The target is a GyrI-like domain-containing protein.

Target sequence: MKTRIVDLPKINIVGVKKRVRMQYEGVNNEIEELANSITNIQKEEMNNLQNIEPKEIVNVSYDADDNFIKEEGYLTHMIGVITTENNISDQLDVINIDESKWIVFENEGKFPKVLQDTYAKIYSEWLPETEYKLANVPMFSFTKFN

Starting binder: DIADNYFRFFFGLSDDDEVMSALQEPLRKAASSDDEETKKLAKAMVKLMGSIFASLSSNEEKFEKFYKSIQ

Co-folded model of the target and the binder:
């Protein structure tokens, strides 16, 4: 697991969002449904807006209901790209994020296990020991398939 | 010769003492606590994120084609 600190300017995450069930085991088909719902116009606009690293498709889960103990609830999931543009089409949903510092965790291996193990390791090892304070902004991620 | 799949997680950082992620604080507390309710909350969060990550990678061929169509 590699870690580094990066500074990003004020950015927008732009794409499509859907309220989906909070599923606690297995594959959530509502995320696939969201990806399939993206129109060609939306794809073209996302491609035109993508102008800053990471130049990847990002996934964001946010606004989760507070139902974790009962393993219930809904959250908002967004599939999108990162842009510094402020003039966003009404065809796309937007998350505004102020200029911020980010910690980036990178790993490689067999999906989904390496993603799951890395996230659990961040929680069990990094969070208890870190002096950093986590901002109230959504975590985002990208995956690269080879 | 085939490189493994890779990913990056981006977590926002703050200098402000009053800015904390509502989802991340329970996880931080559970990691340093023996409290059973706090541990149960953290386990649920890890399971939820595990399901999301499985969903992102379960249809690798479909998502690869989709990602290429945007880029």
């Amino acid at each position: 697991m590699k870690t580094r600190i990066v500074d990003l300017p004020k950015i927008n995450i732009v794409g499509v969002k859907k309220r989906v069930r909070m599923q606690y085991e297995g594959v959530n088909n509502e995320i696939e449904e969201l990806a399939n719902s993206i129109t060609n116009i939306q794809k073209e606009e996302m491609n035109n807006l993508q102008n800053i690293e990471p130049k990847e498709i990002v996934n964001v889960s946010y606004d989760a209901d507070d139902n974790f103990i009962k393993e219930e609830g809904y959250l908002t999931h967004m599939i999108g790209v990162i842009t510094t543009e402020n003039n966003i089409s009404d065809q796309l949903d937007v998350i505004n994020i102020d200029e911020s510092k980010w910690i980036v965790f990178e790993n490689e291996g067999k999906f989904p296990k390496v993603l799951q193990d890395t996230y659990a390791k961040i929680y069990s090892e990094w969070l208890p020991e870190t002096e950093y304070k986590l901002a109230n902004v959504p975590m985002f991620s990208f995956t690269k398939f080879n | 010769d085939i490189a493994d799949n890779y990913f990056r997680f981006f977590f926002g950082l703050s200098d402000d003492d009053e800015v904390m992620s509502a989802l991340q604080e329970p996880l931080r507390k559970a990691a340093s606590s023996d409290d059973e309710e706090t541990k149960k909350l953290a386990k649920a969060m890890v399971k939820l994120m595990g399901s999301i990550f499985a969903s992102l990678s379960s249809n690798e061929e479909k998502f690869e084609k989709f990602y290429k169509s945007i880029q």

All structures and outcomes here come from computed predictions of the interface, not from measurements.

## Step 1: D4P + V19K + F53G

Binder loop residues D4 and V19 touch target E108/N146 and A135/N136, respectively, while F53 in helix 2 rests against target L115, Q116 and Y119. Predicted binding is essentially unchanged, so the starting design remains the running best. P4 keeps the old contacts, K19 makes a backbone hydrogen bond with target N136, and G53 loses most of its packing. The ring at 53 seems dispensable in this combination.

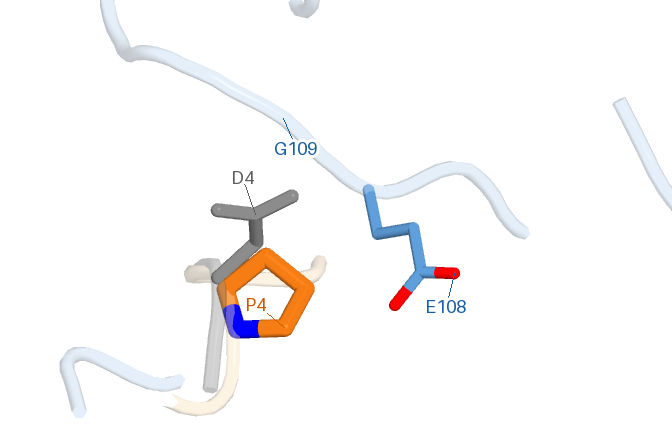
D4P beside target E108 and G109, with the old side chain gray, the new one orange and target residues blue. Here and below, any dashes link polar atoms that lie close in one sampled model; only those that persist from model to model count as bonds in the text.

## Step 2: I2V + F9V + L13S

Binder I2 only grazes target N146. F9, on the binder's strand, sits among target L115, T118, Y119, I122, M139 and S141, and loop residue L13 contacts target K101, W102, I103 and Y132. The set is predicted to impair binding severely and is dropped. V9 and S13 lose their packing and their backbone hydrogen bonds to target F105 and K101. Shrinking two hydrophobic anchors together probably loosens the strand.

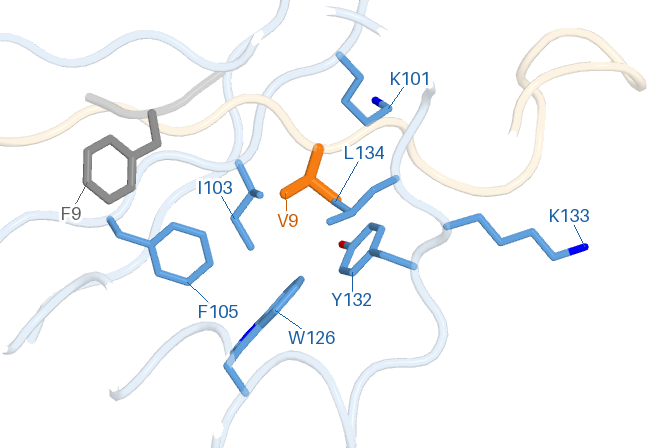
F9V near target I103 and F105, with the old binder laid onto the new pose.

## Step 3: K40E + L48H + F53Y

In binder helix 2, K40 brushes target I69, L48 nestles among target M22, Y24, F68 and L75, and F53 meets target L115, Q116 and Y119. Predicted binding is greatly impaired, and none is kept. H48 loses target F68 and hydrogen-bonds to the Q23 backbone, while Y53 bonds to target S141. The new bonds may not repay the cost of burying polar groups in greasy surroundings.

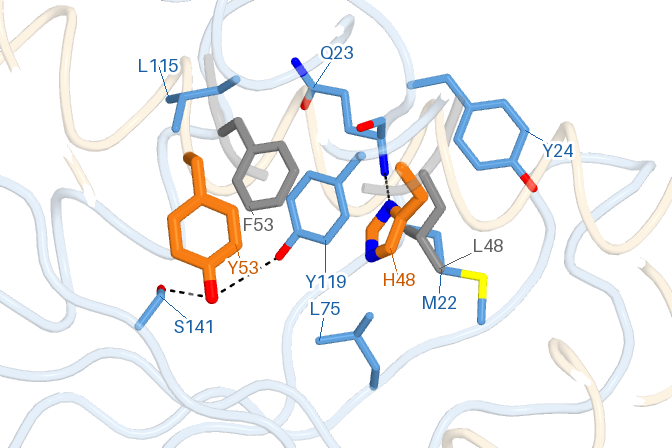
F53Y and L48H with target M22, Q23, Y24, L115 and S141.

## Step 4: N5P + F9I + I70L

Binder N5 precedes the strand and touches target F111 and F145, F9 fills the pocket around target L115 and I122, and I70 in helix 3 meets target K43 and I57. The prediction hardly moves, and the running best stays. P5 and L70 retain their packing. I9 loses the ring's contacts but keeps the backbone bond to target F105, suggesting that strand pairing matters more here than an aromatic side chain.

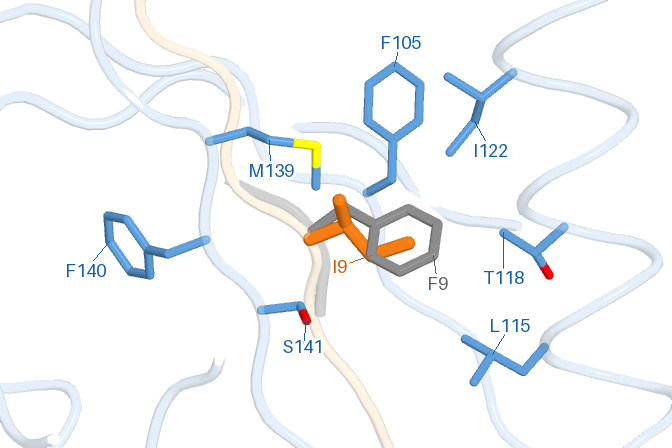
F9I among target F105, L115, I122 and M139.

## Step 5: S21N

Binder loop residue S21 lightly contacts target L134, A135 and N136. Asparagine makes no appreciable difference to predicted binding and is not adopted. It only skims target N136, so neither side chain appears to contribute much.

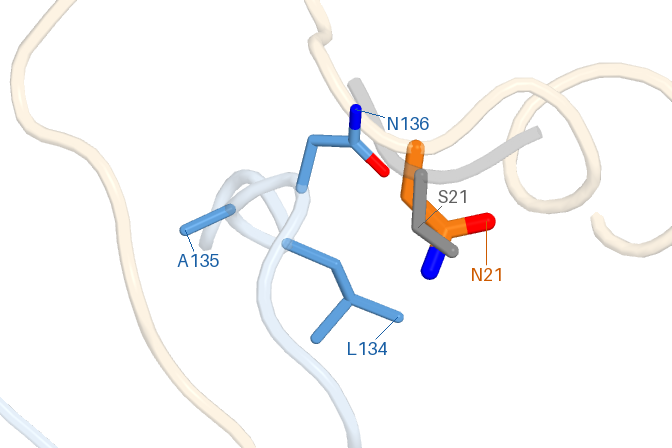
S21N next to target L134, A135 and N136.

## Step 6: F10Y

On the binder's strand, F10 lies against target P54, W102, V104, F140 and F142. Binding is predicted to stay level, so F10 remains. Tyrosine keeps all these partners and the backbone bond to target F140. The site apparently has room for a hydroxyl without rewarding it.

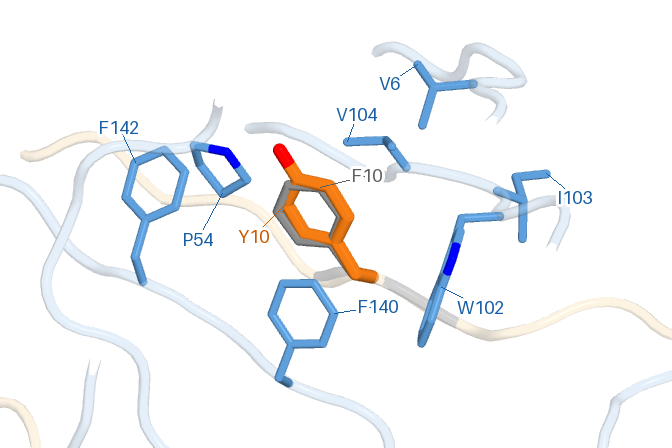
F10Y against target P54, W102, F140 and F142.

## Step 7: D4E + M20A + P26Q

Binder D4 touches target E108 and N146, loop residue M20 grazes target L134 and N136, and P26 in helix 1 has no lasting target contact. Together the substitutions are predicted to improve binding, giving a new running best. The longer E4 also reaches target G109, while A20 and Q26 make no stable contact. Nearby, binder L23 gains target Y123, and Q24 bonds to the target Y132 backbone. Replacing proline may let helix 1 settle differently, but no substitution can be credited alone.

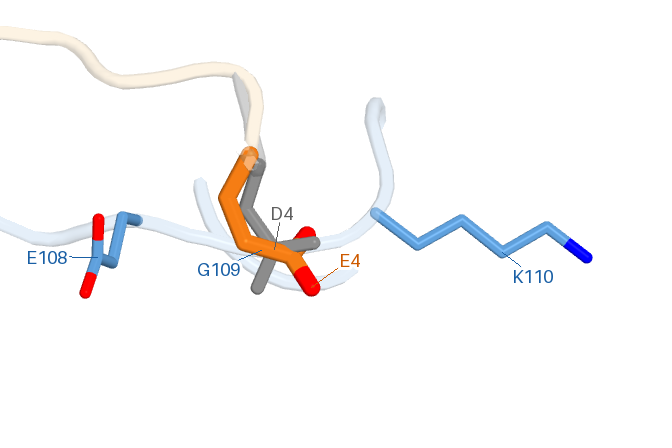
D4E beside target E108, G109 and K110.

## Step 8: F11M + A22V + M49G

Binder strand residue F11 is surrounded by target F105, I122, Y123, L134 and M139. A22 in helix 1 has no regular partner, and M49 in helix 2 leans on target Y119. This combination is predicted to impair binding sharply and is discarded. M11 keeps the ring's partners and adds target L127, whereas G49 nearly loses Y119. Glycine could both leave a cavity and destabilize the helix.

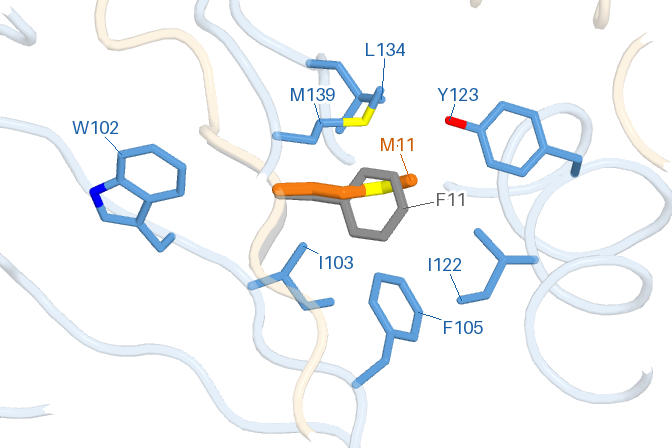
F11M among target F105, I122, Y123 and M139.

## Step 9: F11M

Here only binder F11 changes, in its hydrophobic pocket around target F105 and Y123. Methionine alone is predicted to impair binding, so F11 stays. M11 again reaches target L127, but binder F9 loses target L115 and T118. A flexible chain probably supports this packing less well than a rigid ring. The larger penalty in step 8 suggests that A22V, M49G or both did additional harm.

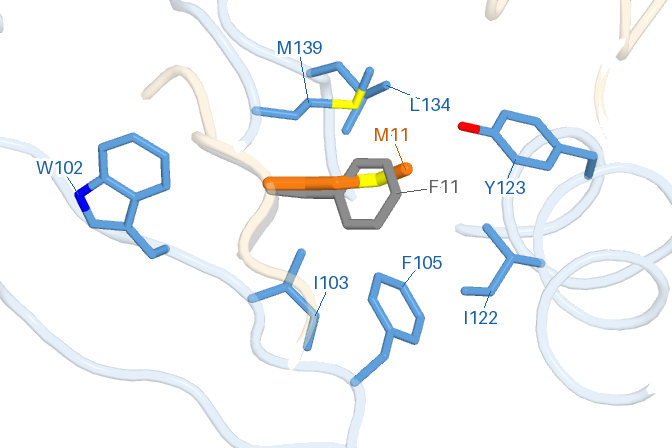
F11M with target I103, F105, L134 and M139.

## Step 10: R8A + L13F + L23R

Binder strand residue R8 forms a salt bridge with target E106 and lies across V104 and F142. L13 sits by target W102 and Y132, and L23 in helix 1 touches target Y123 and L134. Predicted binding is impaired, leaving the running best in place. A8 loses the salt bridge and target V104, R23 loses target L134, and F13 adds target I5. The losses plausibly outweigh that gain, though their shares are unresolved.

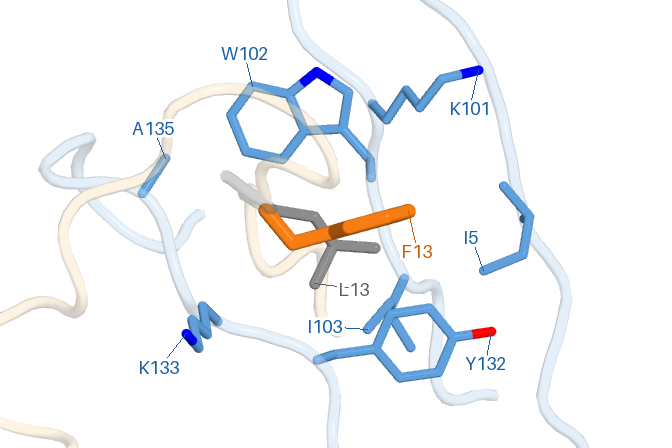
L13F near target I5, W102, I103 and Y132.

## Step 11: Y6S + S14T + F53G

Binder strand residue Y6 covers target E108, F142 and K144, loop residue S14 contacts target K133 and A135, and F53 rests by target L115 and Y119. The trio is predicted to impair binding and is set aside. S6 keeps its backbone bond but packs only against target E108, T14 adds packing with target K133, and G53 makes little contact. Since F53G was tolerated in step 1, losing the Y6 ring is the likelier cause.

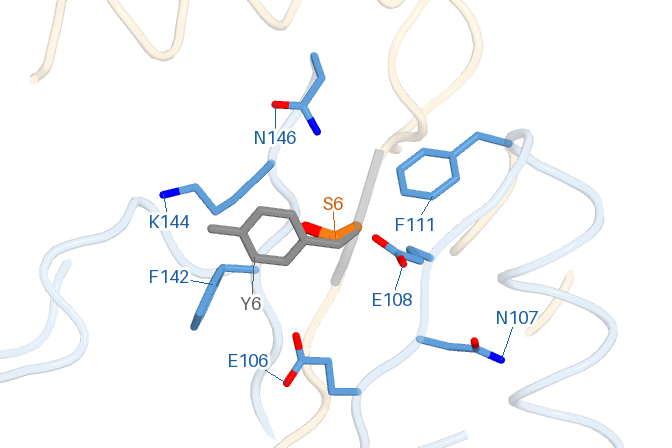
Y6S beside target E108, F142 and K144.

## Step 12: S14E + K40G + F66Y

Binder S14 bonds to the target K133 backbone, K40 now rests on target I69, and F66 in helix 3 fits among target A35, I38, K43 and I79. These changes impair predicted binding and are not retained. E14 adds packing with target K133, G40 loses its contact, and Y66 keeps only target K43. The hydroxyl may suit this largely nonpolar patch poorly, although glycine in helix 2 could also be responsible.

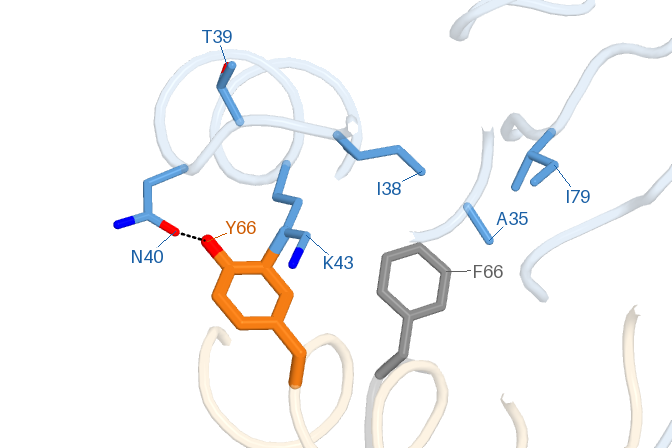
F66Y near target A35, I38, K43 and I79.

## Step 13: S58K

At the end of binder helix 2, S58 touches target V27. Lysine is predicted to impair binding, so serine stays. K58 keeps that contact and gains a salt bridge with target E32, while contacts elsewhere shift both ways. They do not clearly explain the result.

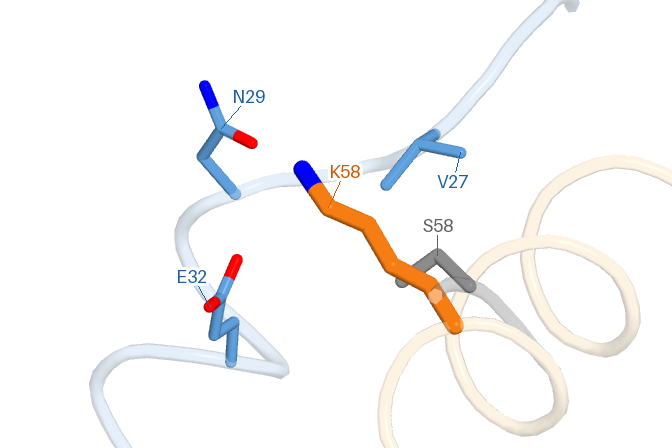
S58K with target V27, N29 and E32.

## Step 14: F63W

In binder helix 3, F63 contacts target E32 and F145. Tryptophan is predicted to improve binding and joins the running best. W63 keeps both partners and adds target I31, A35 and I79. The larger ring likely fills hydrophobic space that phenylalanine leaves open.

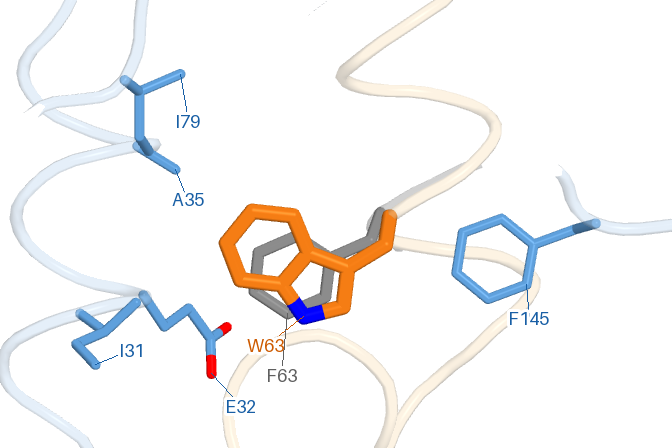
F63W among target I31, E32, A35, I79 and F145.

## Step 15: S14T + V46I + G50S

Binder S14 adjoins target K133 and A135. In helix 2, V46 touches target A120 and Y123, and the G50 backbone bonds to target Q116. Predicted binding improves, and all three are carried forward. T14 adds packing against target K133, S50 does so against target Q116, and I46 keeps valine's partners. Binder V19 and S21 also gain backbone bonds to target N136 and L134. Small additions of bulk may tighten the fit, though their separate effects are unknown.

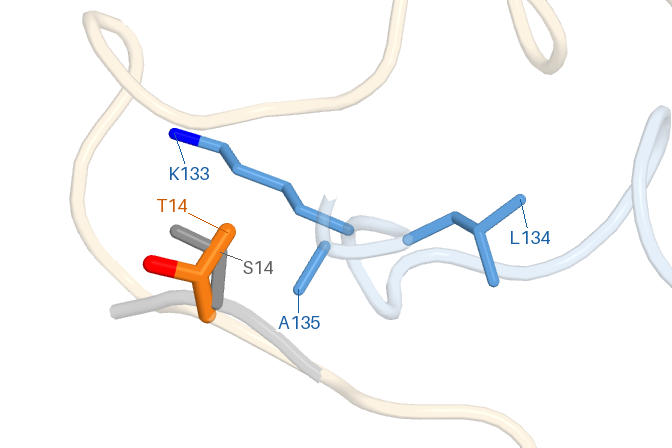
S14T beside target K133, L134 and A135.

## Step 16: L13I

Binder L13 packs against target K101, W102, I103 and Y132. Its isomer leaves predicted binding about the same, so leucine is retained. I13 preserves these contacts and adds target K133, suggesting that either aliphatic shape fits.

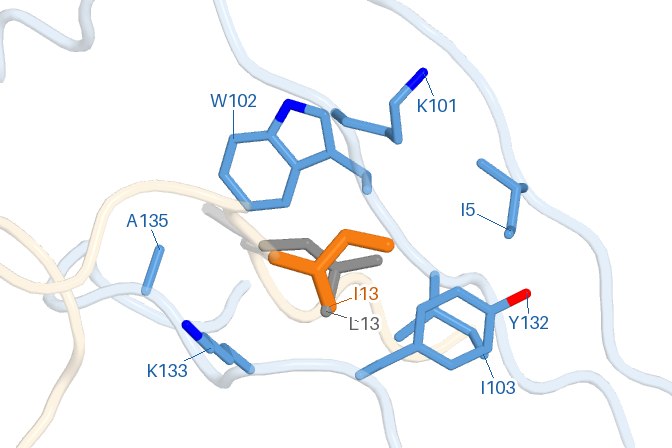
L13I near target K101, W102, Y132 and K133.

## What the predictions favor

The overall best design carries D4E + S14T + M20A + P26Q + V46I + G50S + F63W, which together are predicted to improve binding greatly over the start.

Final binder: DIAENYFRFFFGLTDDDEVASALQEQLRKAASSDDEETKKLAKAMIKLMSSIFASLSSNEEKWEKFYKSIQ

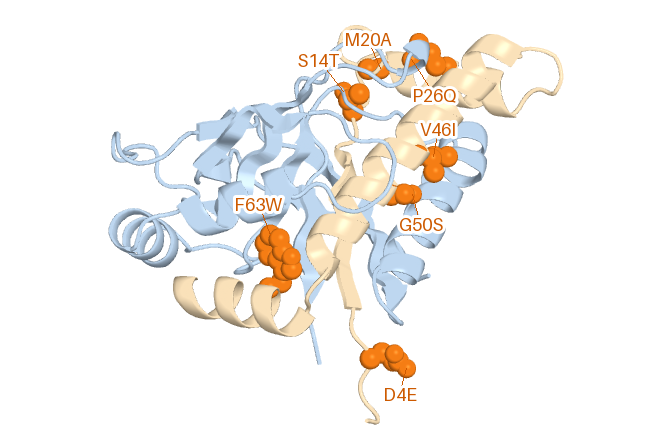
The final complex, with the target pale blue, the binder pale orange and side chains that differ from the start as orange spheres.

The predictions favor a binder strand whose backbone pairs with target strands on both sides, around I103–N107 and F140–K144. Keep phenylalanine at binder position 11, and probably the Y6 ring and the R8 salt bridge. Position 10 accepts phenylalanine or tyrosine, 13 accepts leucine or isoleucine, and 9 tolerates isoleucine in the combination tried. Avoid shrinking 9 and 13 together.

In the binder's helices, the clearest preference is tryptophan at 63. Evidence from combined substitutions also favors nonpolar side chains at 48, 49 and 66, and I46 and S50 alongside loop residue T14. Be wary of polar groups in these hydrophobic pockets and of glycine at 40 or 49. Avoid lysine at 58, where predicted binding suffers despite a new salt bridge.